Fitting a nanobody to RimP, one substitution at a time

The target is ribosome maturation factor RimP from a Marinimicrobia bacterium: MDTLKQKISDLIPEHMVLLDCVEFASQSRVKIVVDGKIPVDLSTTTTIARNVRDSGLLDSIYPQGFQLEVTSPGVDAPLIHPIQFEKNIGKRIRLKMWGDSELIQVEICNVSEKGFDGKLVNGHKDIFQFDEIESAKVEIKF

The starting nanobody is: QVQLVESGGGLVQVGGSLRLSCVVSGSIGPFYPIGWYRQAPGKRREMVADISAGWITKYAGSVKGRFTISRDNAKKTSYLQMNNVKPEDTGVYYCRLSRKGEYWGQGTQVTVSS

Computed backbone of the complex, before any changes:
């Protein structure tokens, strides 16, 4: 297992997940990306950063100092973890199923362990399995 | 096409630990199920561990409590942590992805010595 990523993951609040952990060792810099069941605000990322800093984990790796960045995905980032579907219940996503060439517009209605219930533009409801999804992004409206 | 490449196999003493890796490459989304299977000489290939796209794990009874499957979606990699290994864990370990067909890696040999 990746010891650093796993140890940082253990410090993430239970209702959140660690999506990515990138170590720039030559710069003594670590960047982590988090997400959760509700939108991630600055207070949350600041608290996570403090908890990681206070744990001493990075001090043992970078005794001369380090830079820690805690971020959340941007509005146009793909959904890569089931918890992000929970965050976006009631929102419309652009969904591409594995093996299909067309994007589907679907509203997330309910999330389960295997996938989510979605409502299509025509009002029909369907069940979408996570393991059949190639890509998913929240639809951005202007 | 999807390709699977296992690594991390080798010789390990009884009671020891070993970590296997399976890298998934090719045209695949972020949500894929992946499993580990093993085959001893003269025996059928058997399921060892599975992790779904939703992070739900399943284990064969013979390895439960000793092996741990995990995944890192950013690296498209699955891990099988093998602890407290036993002679019966000896075999070729394969990762498997099932999606509109079956994809298997080439396998990595694990040999448990006393």
């Amino acid at each position: 297992m990746d010891t650093l990523k796993q140890k940082i993951s253990d410090l993430i609040p239970e209702h959140m997940v660690l999506l990515d952990c990138v170590e720039f060792a030559s710069q003594s810099r670590v960047k982590i990306v988090v997400d959760g069941k509700i939108p991630v605000d600055l207070s949350t990322t600041t608290t996570i950063a403090r908890n990681v800093r206070d744990s001493g984990l990075l001090d043992s790796i970078y005794p001369q100092g380090f830079q820690l960045e805690v971020t959340s995905p941007g509005v146009d980032a793909p959904l890569i973890h089931p918890i992000q579907f929970e965050k976006n219940i009631g929102k419309r996503i652009r969904l591409k199923m594995w093996g299909d060439s067309e994007l589907i517009q679907v509203e997330i209605c309910n999330v389960s362990e295997k996938g989510f219930d979605g409502k299509l533009v025509n009002g029909h409801k369907d069940i979408f399995q996570f393991d059949e999804i190639e890509s998913a992004k929240v639809e951005i409206k202007f | 096409q999807v390709q699977l490449v296992e690594s991390g196999g080798g010789l390990v003493q009884v009671g020891g630990s070993l970590r296997l890796s399976c890298v998934v490459s090719g045209s695949i989304g972020p949500f894929y199920p992946i499993g580990w299977y093993r085959q001893a000489p003269g025996k059928r290939r058997e399921m060892v561990a599975d992790i779904s796209a939703g992070w739900i794990t399943k284990y064969a009874g013979s390895v439960k409590g000793r092996f741990t499957i995990s995944r890192d979606n950013a690296k498209k990699t699955s891990y099988l942590q093998m602890n407290n290994v036993k002679p019966e864990d000896t075999g070729v370990y394969y990762c498997r992805l099932s999606r509109k067909g079956e994809y298997w890696g080439q396998g990595t040999q694990v040999t448990v010595s006393s």

The site on RimP combines a largely hydrophobic patch (Ile80, His81, Pro82, Phe85, Phe130 and Ile133), built from loops and helices, with acidic Asp131 and Glu132 and a loop tryptophan, Trp98. The nanobody's CDR1 and CDR2 loops cover the patch, while CDR3 reaches Trp98. All structures and binding effects described here are computed, not measured. Residues are numbered sequentially along each chain, not by an antibody scheme. Each round makes a substitution in the parent sequence, the best design so far.

What does tyrosine in place of Phe31 do in CDR1? Predicted affinity is lower, and phenylalanine stays. Its ring nestles among RimP's Leu79, Ile80, His81, Pro82, Phe85, Phe130 and Ile133, whereas the tyrosine variant cannot be placed reliably. The added hydroxyl is probably costly to bury in such greasy surroundings.

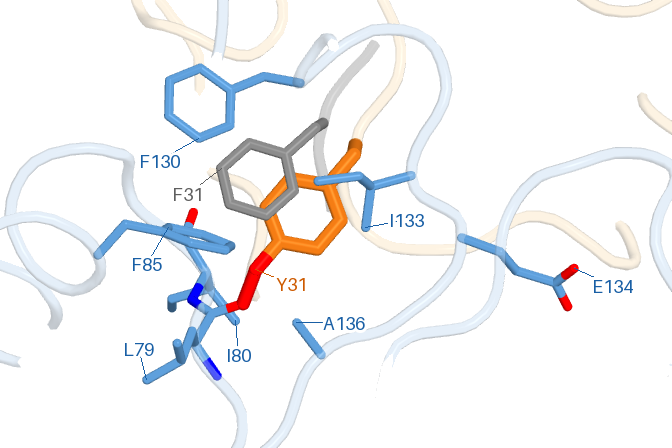
Tyrosine (orange) in place of Phe31 (gray), with RimP residues including Ile80, Phe85 and Phe130 in blue. Each close-up shows one of several predicted models, with close polar atoms joined by dashes; the description keeps to bonds found in a majority of the models.

How does tyrosine in place of Arg99 fare in CDR3? It is predicted to bind worse and is dropped. Arginine lies against the target's Trp98 and hydrogen-bonds to the backbone of Asp131. The variant's position is uncertain, but a stiff ring may be unable to imitate that long, flexible, positively charged side chain.

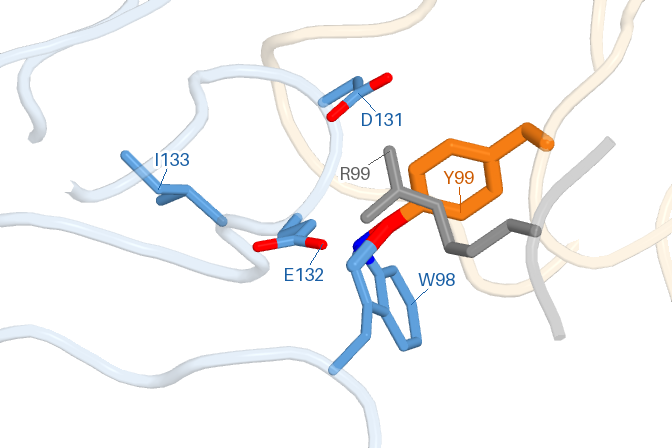
Tyrosine in place of Arg99, with RimP's Trp98, Asp131, Glu132 and Ile133.

What about leucine in place of Phe31? This is predicted to be tolerated, with no clear gain, so the parent sequence stands. Leucine keeps phenylalanine's partners except Leu79, and its backbone hydrogen-bonds to that of RimP's Asp131. Elsewhere, CDR3 gains contact with the target's Glu132 while the binder's Ala53 loses Phe130, among other shifts. Taken with tyrosine, this suggests that being nonpolar matters more here than being aromatic.

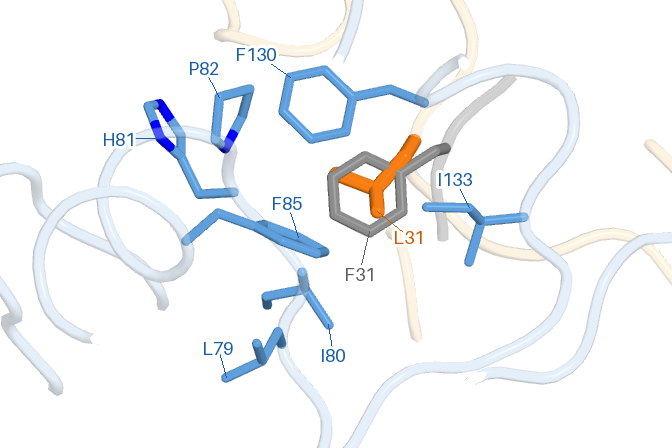
Leucine in place of Phe31, with RimP residues including Ile80, Phe85, Phe130 and Ile133.

What happens with isoleucine in place of Ala53, in CDR2? Predicted affinity is higher, and this becomes the parent sequence. Alanine touches the target's Phe130 and Asp131; isoleucine keeps both and reaches Pro82, plausibly filling spare room at the hydrophobic patch. Nearby, the binder's Gly54 gains a backbone hydrogen bond to RimP's His81, and Trp55 meets RimP's Leu19. These gains seem to outweigh the contacts that the binder's Arg19, Phe31 and Pro33 lose with Met1, Leu79 and Asp131, respectively.

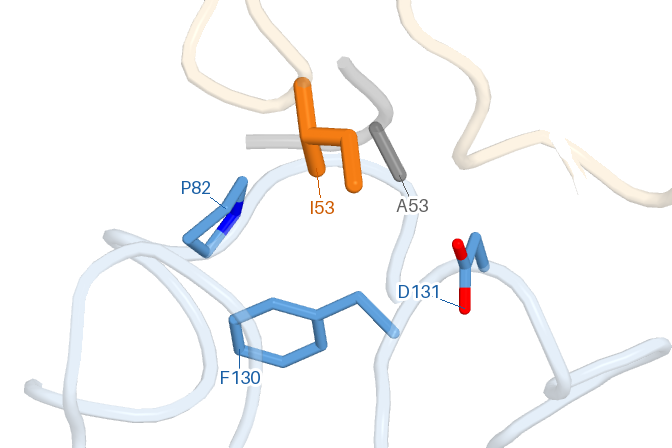
Isoleucine in place of Ala53, with RimP's Pro82, Phe130 and Asp131.

How does CDR2 respond to asparagine in place of Ser52? The variant is a far poorer predicted binder and is discarded. Serine has no lasting contact with RimP, and asparagine yields no dependable complex, so contacts do not explain the loss. A small residue may be needed to shape the loop.

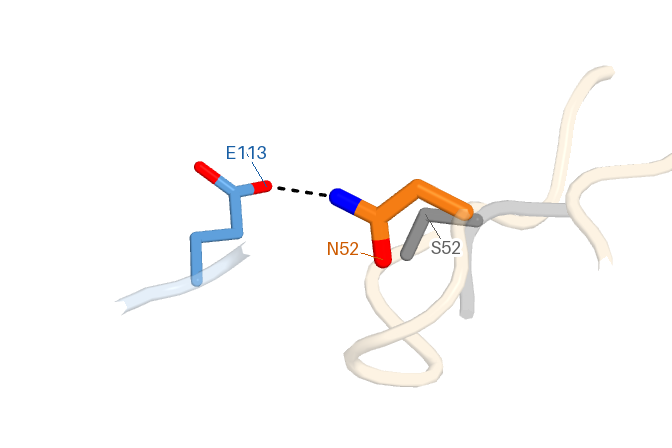
Asparagine in place of Ser52, with RimP's Glu113.

Does aspartate in place of Glu102 change anything in CDR3? Predicted affinity is about the same, and glutamate stays. The substitution shortens the side chain while keeping its charge, and neither version steadily engages the target.

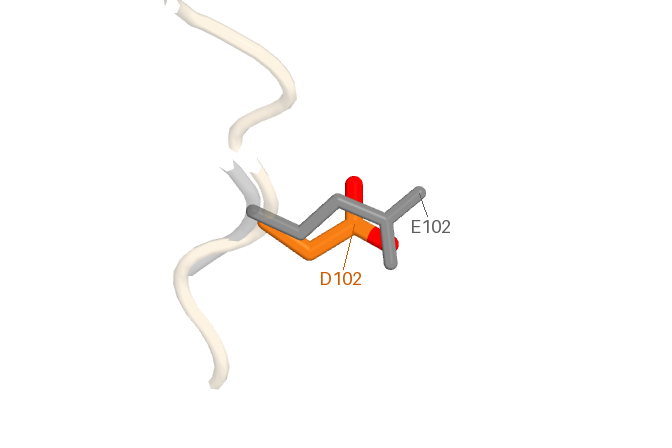
Aspartate in place of Glu102, with no RimP residue close enough to draw.

What comes of aspartate in place of Gly54, in CDR2? It is predicted to be severely damaging, so glycine remains. Glycine's backbone hydrogen-bonds to the target's His81, while the variant has no convincing placement. Glycine can adopt backbone angles that strain other residues, and the loop may need that freedom to make the bond.

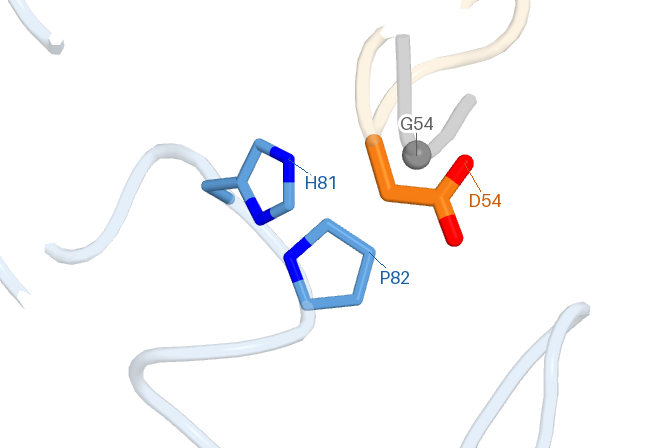
Aspartate in place of Gly54, overlaid on the earlier design's pose, with RimP's His81 and Pro82.

And phenylalanine in place of Gly29, in CDR1? It underperforms badly in silico and is set aside. Glycine only grazes RimP's Ile133 and Glu134, and where the variant would sit is unclear. A bulky ring could crowd those residues or distort the loop that presents Phe31.

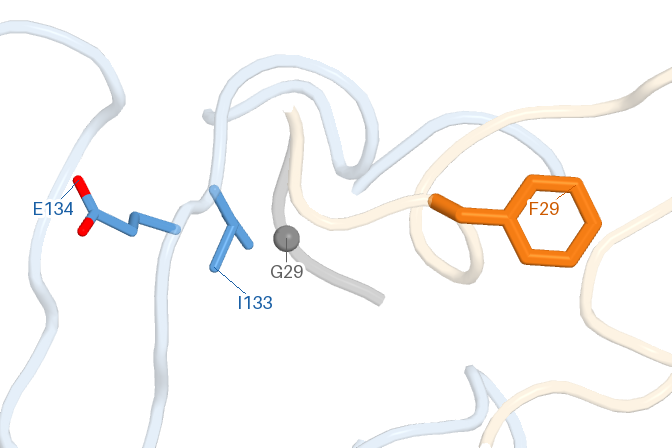
Phenylalanine in place of Gly29, overlaid on the earlier design's pose, with RimP's Ile133 and Glu134.

What is the effect of aspartate in place of Ser98, in CDR3? It is predicted to be neutral, leaving the parent sequence unchanged. Neither residue keeps in contact with RimP, so the added negative charge presumably stays clear of the target's acidic side chains.

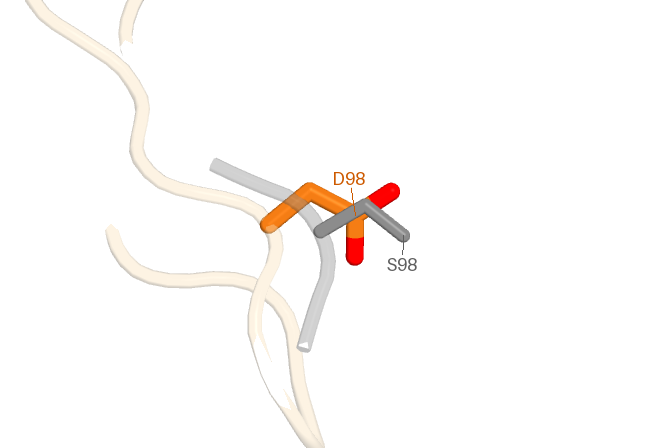
Aspartate in place of the binder's Ser98, with no RimP residue close enough to draw.

How does threonine in place of Pro33 play out in CDR1? Predicted affinity is much higher, and Thr33 joins Ile53 in the parent sequence. The contacts do not account for this. Neither proline nor threonine steadily touches RimP here; Phe31 even loses the target's Pro82, and Arg99 its hydrogen bond to the target's Asp131. Threonine removes proline's ring constraint and restores a backbone NH, which might let CDR1 settle into a more favorable shape.

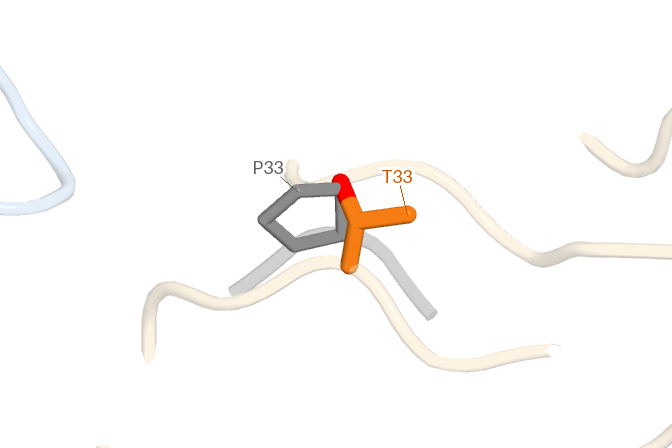
Threonine in place of Pro33, with no RimP residue close enough to draw.

What does aspartate in place of Glu102 do in this new background? Again it is predicted to bind about as well, and it is not kept. Neither acid has a steady partner on RimP. The binder's Ile53 loses contact with the target's Asp131, apparently at little cost.

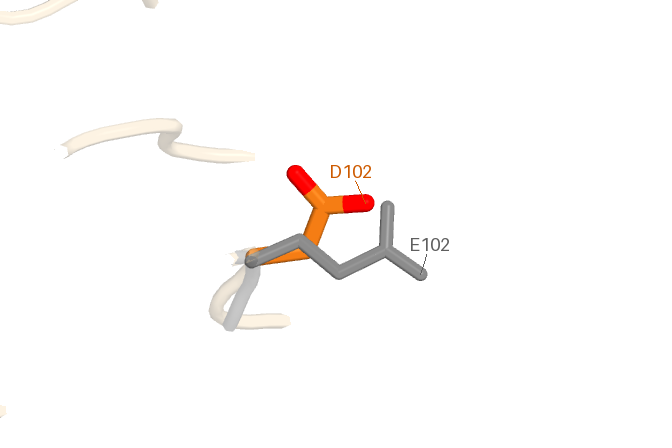
Aspartate in place of Glu102, with no target residue near enough to show.

What follows from alanine in place of Arg99? The result is a poorer predicted binder, so arginine is retained. In the parent sequence it rests against RimP's Trp98 and Asp131, whereas alanine merely brushes Asp131. Since tyrosine also underperforms, bulk alone seems insufficient: arginine's reach and positive charge probably suit this aromatic and acidic corner.

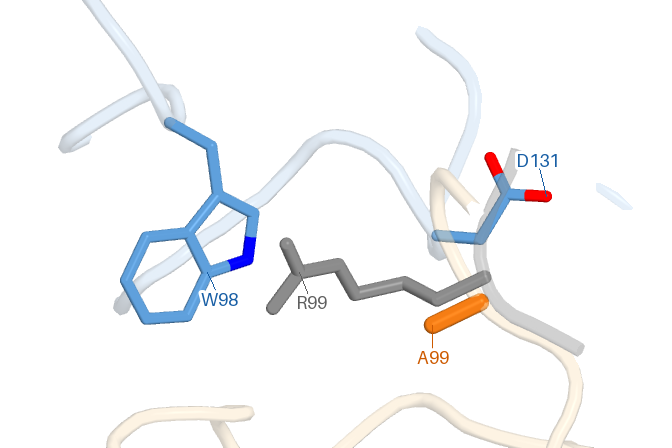
Alanine in place of Arg99, with RimP's Trp98 and Asp131.

How does aspartate in place of Gly54 fare with Thr33 present? Predicted affinity is again far lower, and glycine stays. The parent sequence still has the backbone hydrogen bond to RimP's His81, and the variant again lacks a trustworthy binding mode. The repeat points to a local constraint in CDR2.

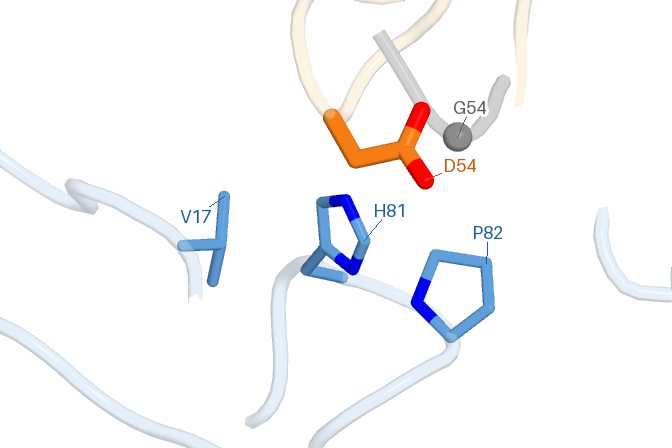
Aspartate in place of Gly54, overlaid on the earlier design's pose, with RimP's Val17, His81 and Pro82.

What about lysine in place of Pro30, in CDR1? It is predicted to bind much worse and is dropped. Proline sits against the target's Ile80, while no reliable arrangement emerges for lysine. A flexible, charged chain may sacrifice both that nonpolar fit and the loop's stiffness.

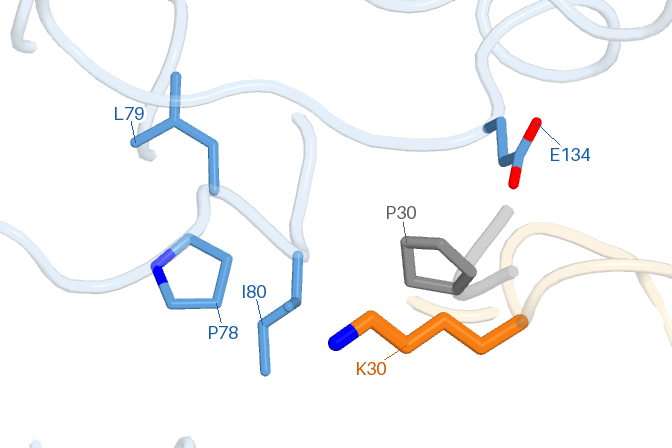
Lysine in place of Pro30, overlaid on the earlier design's pose, with RimP's Pro78, Leu79, Ile80 and Glu134.

And leucine in place of Pro30? This too is predicted to be highly damaging, so proline remains. Leucine could in principle match proline's nonpolar contact with RimP's Ile80, yet its complex is poorly defined. Together with lysine, this suggests that proline's compact shape or backbone constraint matters beyond hydrophobicity.

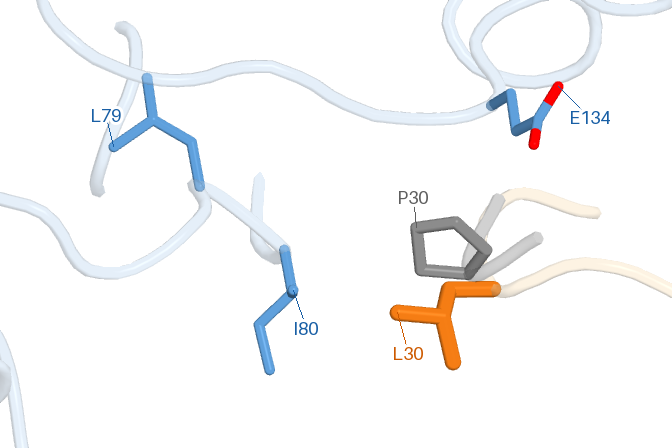
Leucine in place of Pro30, with RimP's Leu79, Ile80 and Glu134.

The best design carries isoleucine in place of Ala53 and threonine in place of Pro33. It far outperforms the starting nanobody in silico, although confidence in its modelled interface is only moderate.

Its sequence is: QVQLVESGGGLVQVGGSLRLSCVVSGSIGPFYTIGWYRQAPGKRREMVADISIGWITKYAGSVKGRFTISRDNAKKTSYLQMNNVKPEDTGVYYCRLSRKGEYWGQGTQVTVSS

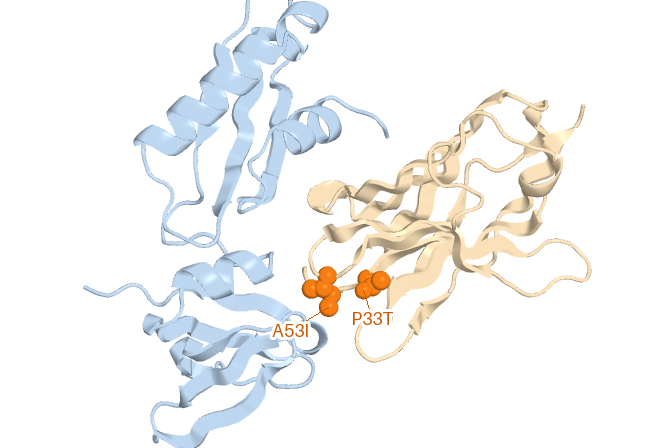
The whole final complex, with RimP pale blue, the nanobody pale orange, and the substituted Thr33 and Ile53 side chains as orange spheres.

What does RimP want from a binder? The predictions favor nonpolar coverage of its hydrophobic patch: phenylalanine or leucine at binder position 31 against Ile80, Phe85, Phe130 and Ile133, isoleucine at 53 against Pro82 and Phe130, and proline at 30 against Ile80. They also favor arginine at 99 beside the target's Trp98 and Asp131, glycine at 54 by its His81, and threonine over proline at 33, perhaps for loop shape. In the final model, the binder's Trp55 also lies against RimP's Val17, Leu19, Ile80 and His81, Ser27 touches its Trp98, and Lys100 forms a salt bridge with its Glu132, though no round tests these positions.

The predictions argue against tyrosine at binder position 31, tyrosine or alanine at 99, and lysine or leucine at 30. They also counsel caution in enlarging the nanobody's Gly29, Ser52 or Gly54, small residues where every substitution tried sharply lowers predicted affinity.